Side-chain changes in a nanobody against Q9YBD5

An arginine on a helix of the target, the protein with UniProt accession Q9YBD5, marks a site that mixes charged side chains with loop prolines and hydrophobic residues. The binder is a nanobody of 119 residues. All structures and binding effects here are computed, not measured.

Target sequence: MEGEGLLVRKIRSGVVIDHIPPGRAFTMLKALGLLPPRGYRWRIAVVINAESSKLGRKDILKIEGYKPRQRDLEVLGIIAPGATFNVIEDYKVVEKVKLKLPEESQGVLRCPNPTCITRKEREKAVSKMVLVSQDPPAYRCVYCGTTVMGDEIHDLISP

Starting binder: EVQLVESGGGVVQPGGSLRLSCAASGYWFSQNAMSWVRQAPGKGPEWVSSIYSSGGRTMYADSVKGRFTISRDNSKNTLYLQMNSLRPEDTALYYCAKDFYSREKHDRSSQGTLVTVSS

Numbering runs sequentially along each chain and follows no antibody scheme. The target's arginine is Arg119, which initially makes a hydrogen bond to the backbone of binder Tyr101.

Mutate binder Asp99 to Tyr and the nanobody ends up a weaker binder in the prediction. Aspartate forms a salt bridge with target Arg110, which neutral tyrosine cannot replace. That may explain the drop, though the tyrosine cannot be placed reliably. The start remains the running best.

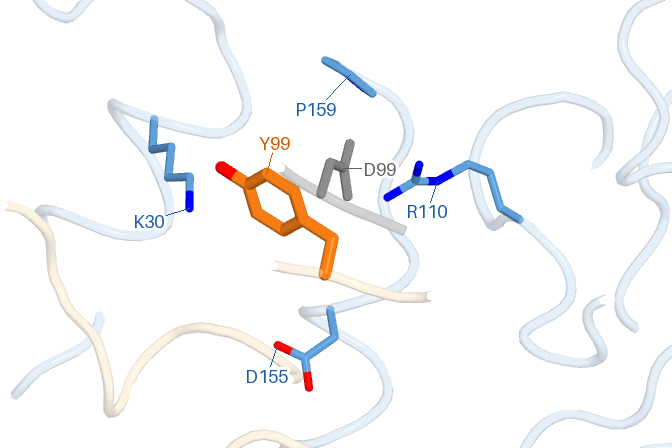
Binder Asp99 to Tyr, with the old side chain gray, the new one orange, and target residues including Arg110 and Asp155 blue. Each close-up shows one of several predicted models, with close polar atoms joined by dashes; the description keeps to bonds found in a majority of the models.

Relative to the running best, a binder with Tyr101 to Met is expected to bind about the same. It exchanges the backbone hydrogen bond for packing against target Asn113, Pro114 and Arg119. Elsewhere a salt bridge forms, but some packing disappears and like charges draw close, so gains and losses may cancel. Tyrosine stays.

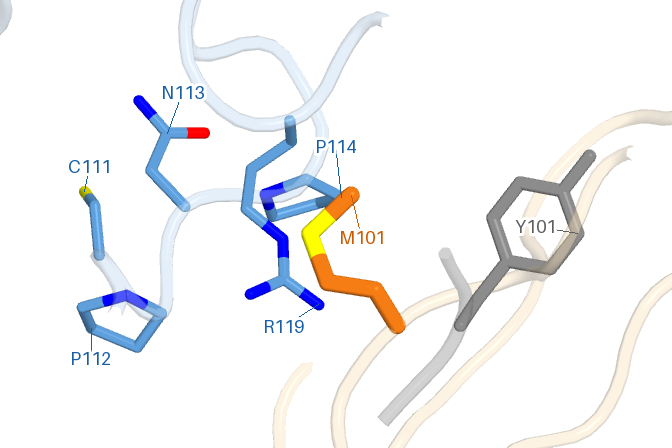
Binder Tyr101 to Met, with target Asn113, Pro114 and Arg119.

Judged against the running best, binder Tyr101 to Lys confers no clear change in predicted binding. The lysine's position is uncertain, so contacts cannot explain why a positive charge is tolerated in place of a residue bonded to target Arg119. The mutation is set aside.

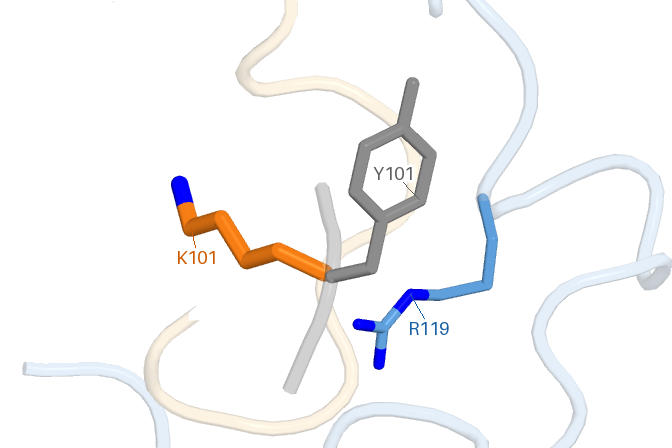
Binder Tyr101 to Lys, with target Arg119.

Change binder Tyr101 to Trp and the modelled binding ends up far stronger. Where tyrosine offers only a backbone bond, tryptophan lies against target Arg110, Arg119 and Leu156 and hydrogen-bonds to the backbone of target Cys111. Its broad ring probably suits the flat arginine groups and the leucine, while its NH can serve as a donor. This becomes the running best, although binder Arg103 now sits near the like charge of target Arg119.

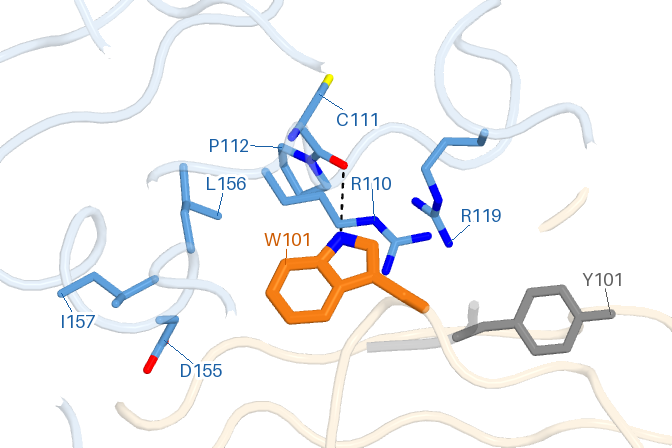
Binder Tyr101 to Trp, with target Arg110, Cys111, Arg119 and Leu156.

Compared with that design, a binder with Met59 to Trp is predicted to bind far worse. Methionine rests on target Pro112, and tryptophan extends to target Asn113, Pro114 and Thr146 as well. However, binder Phe100 loses its backbone bond to target Arg119 and its contact with target Asp155, and binder Trp28 leaves target Leu35. The extra bulk may shift the whole nanobody. Methionine is kept.

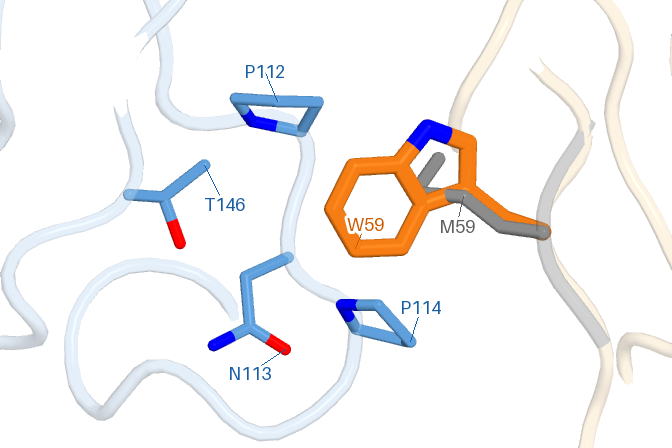
Binder Met59 to Trp, with target Pro112, Asn113, Pro114 and Thr146.

Set against the running best, binder Gln31 to Asp brings essentially no change in computed binding. Both residues touch target Lys30, and a hydrogen bond to target Thr27 gives way to a backbone bond to that lysine. The new charge forms no salt bridge, and the exchange appears even. Glutamine remains after this step.

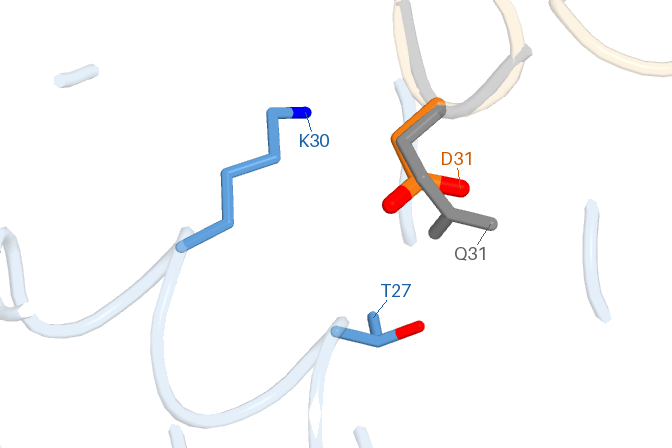
Binder Gln31 to Asp, with target Thr27 and Lys30.

Switch binder Gln31 to Leu and the result is a stronger predicted binder. Leucine makes the same exchange of hydrogen bonds as aspartate but also reaches target Phe26, while binder Trp28 picks up target Pro36. The added nonpolar contact is the likely difference. Leu31 joins Trp101 in the running best.

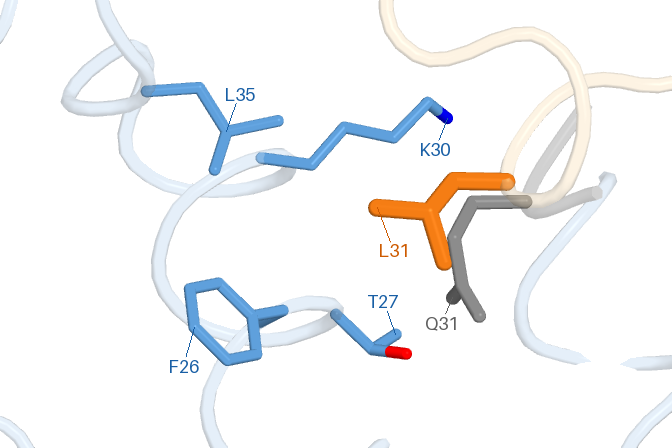
Binder Gln31 to Leu, with target Phe26, Thr27 and Lys30.

Relative to the running best, the binder with the reversal Trp101 to Tyr is expected to bind worse. The backbone bond to target Arg119 returns, but the ring packing and the bond to target Cys111 go. Binder Asp99 regains its salt bridge with target Arg110, which apparently does not compensate. Tryptophan stays.

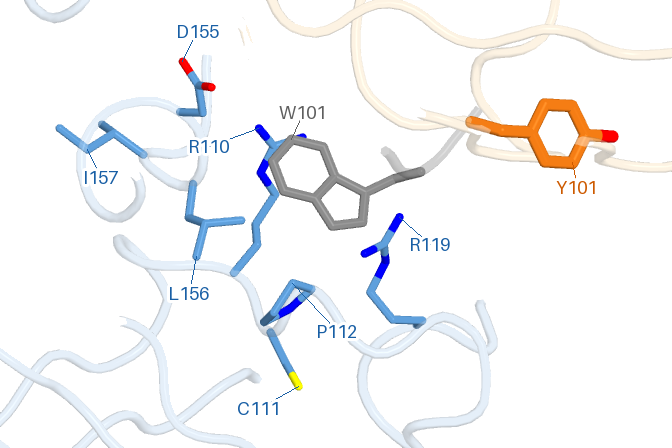
Binder Trp101 to Tyr, with target Arg110, Cys111, Arg119 and Leu156.

Judged against the running best, binder Arg103 to Trp confers improved predicted binding. The old side chain holds a positive charge near target Arg119, whereas tryptophan only grazes that residue and target Pro114. Binder Glu104 also gains a salt bridge with target Arg119, so the benefit probably owes more to charge than to packing. The mutation is carried forward.

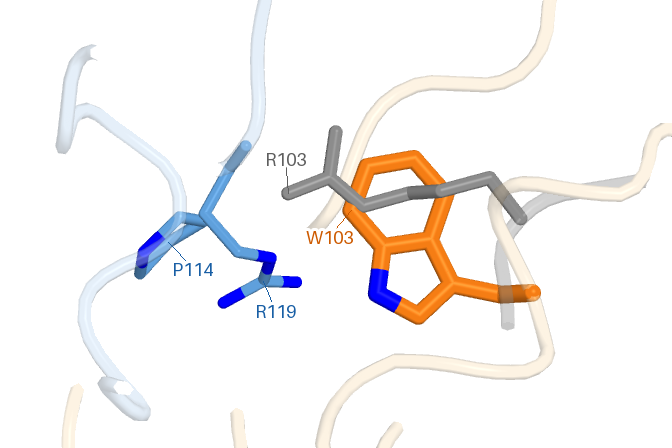
Binder Arg103 to Trp, with target Pro114 and Arg119.

Mutate binder Asn32 to Phe and the design is modelled as binding much like the running best. A glancing contact with target Lys30 becomes fuller packing, but binder Leu31 stops packing on that lysine, and binder Trp101 loses contacts with target Cys111 and Arg119. These changes may offset each other, and asparagine is retained.

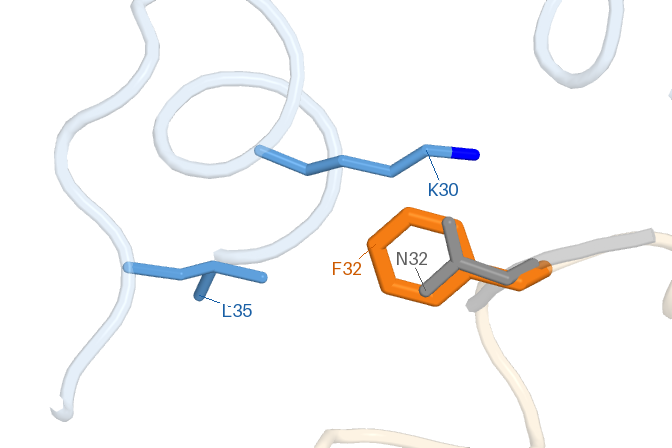
Binder Asn32 to Phe, with target Lys30 and Leu35.

Next to the running best, a binder with Trp101 to Ile is predicted to bind far worse. Tryptophan spans target Arg110, Arg119, Leu156 and Ser158 and bonds to target Cys111, while isoleucine merely brushes target Pro114 and Arg119. New contacts from binder Asp99 and Ser102 do not rescue this step, so Trp101 remains. Hydrophobicity without reach seems insufficient here.

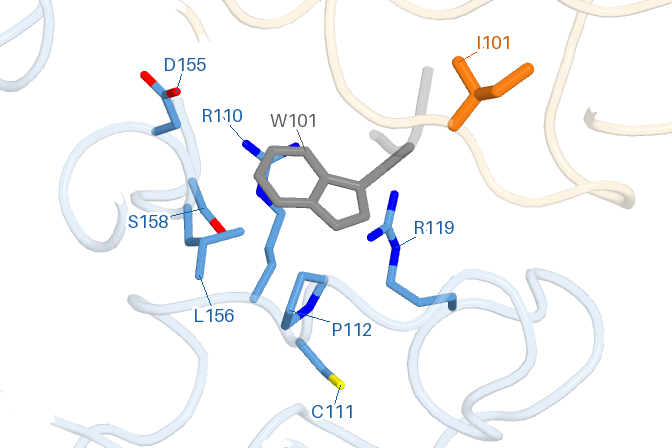
Binder Trp101 to Ile, with target Arg110, Cys111, Arg119 and Leu156.

Weighed against the running best, binder Asn32 to Trp leaves expected binding about unchanged. Like phenylalanine, it leans on target Lys30, which asparagine hardly reaches, while binder Lys105 approaches the like charge of target Arg110. Covering the target's lysine seems to bring little net benefit, and Asn32 stays.

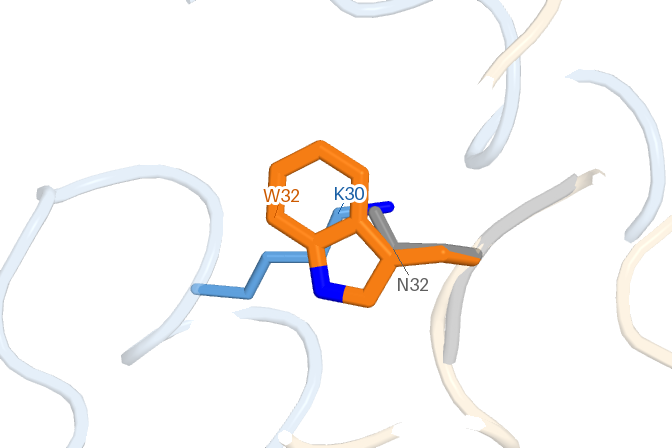
Binder Asn32 to Trp, with target Lys30.

Change binder Arg57 to Tyr and computed binding ends up far weaker. Both side chains contact target Glu152, but tyrosine lacks the hydrogen bond to the backbone of target Thr147. Losing that bond and a positive charge beside the glutamate probably outweighs a new bond from binder Ser54 to target Glu152. Arginine is kept.

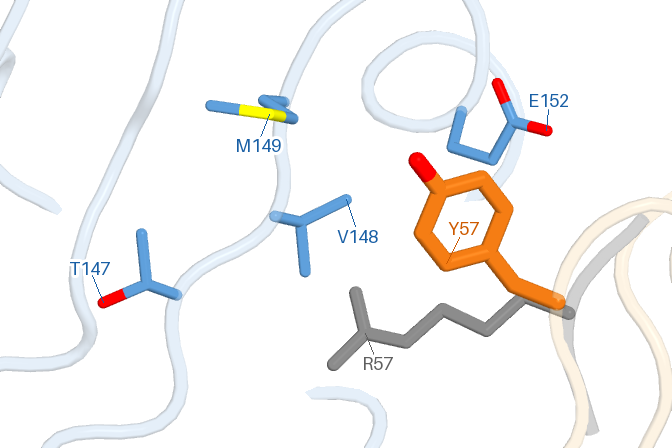
Binder Arg57 to Tyr, with target Thr147 and Glu152.

Relative to the running best, a binder with Trp28 to Tyr is predicted to bind about the same. The smaller ring keeps target Leu35 and gives up target Phe26, perhaps cheaply because binder Leu31 also covers it. The mutation is not adopted.

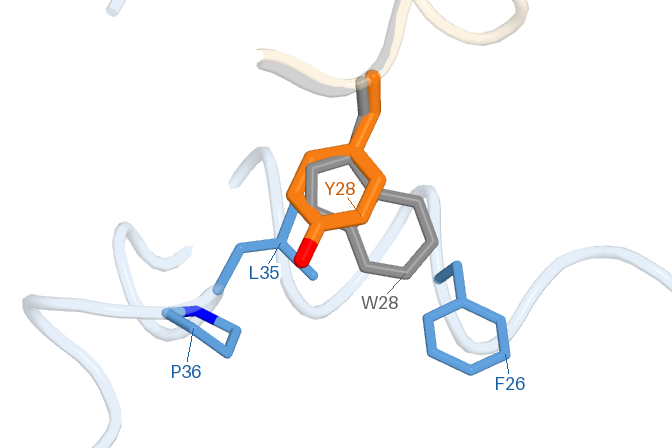
Binder Trp28 to Tyr, with target Phe26, Leu35 and Pro36.

The best design of the series combines Gln31 to Leu, Tyr101 to Trp and Arg103 to Trp. It is predicted to bind far better than the start, with a confidently modelled interface.

Final binder: EVQLVESGGGVVQPGGSLRLSCAASGYWFSLNAMSWVRQAPGKGPEWVSSIYSSGGRTMYADSVKGRFTISRDNSKNTLYLQMNSLRPEDTALYYCAKDFWSWEKHDRSSQGTLVTVSS

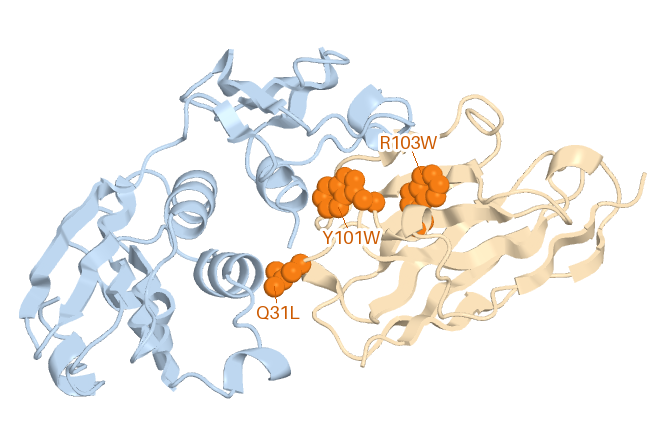
The final complex, with the target pale blue, the binder pale orange and the side chains that differ from the start as orange spheres.

The predictions favor, above all, tryptophan at binder position 101, where it covers the target's arginines and Leu156 and bonds to the target backbone. Tyrosine, methionine, lysine and isoleucine all fall short. They also favor binder Arg57 beside target Thr147 and Glu152, nonpolar leucine at binder position 31 against target Phe26, and an uncharged residue at binder position 103, though tryptophan is the only one tried. Binder Tyr52, Ser53 and Phe100 meet the target helix around Asp155, and binder Trp47 rests on target Pro114, but their importance is untested.

The changes to avoid in the binder are tryptophan in place of flexible Met59 and tyrosine in place of Arg57 or Asp99, the latter tested only alongside Tyr101. Binder position 28 accepts either tryptophan or tyrosine, and large rings at position 32 add local contact without improving predicted binding.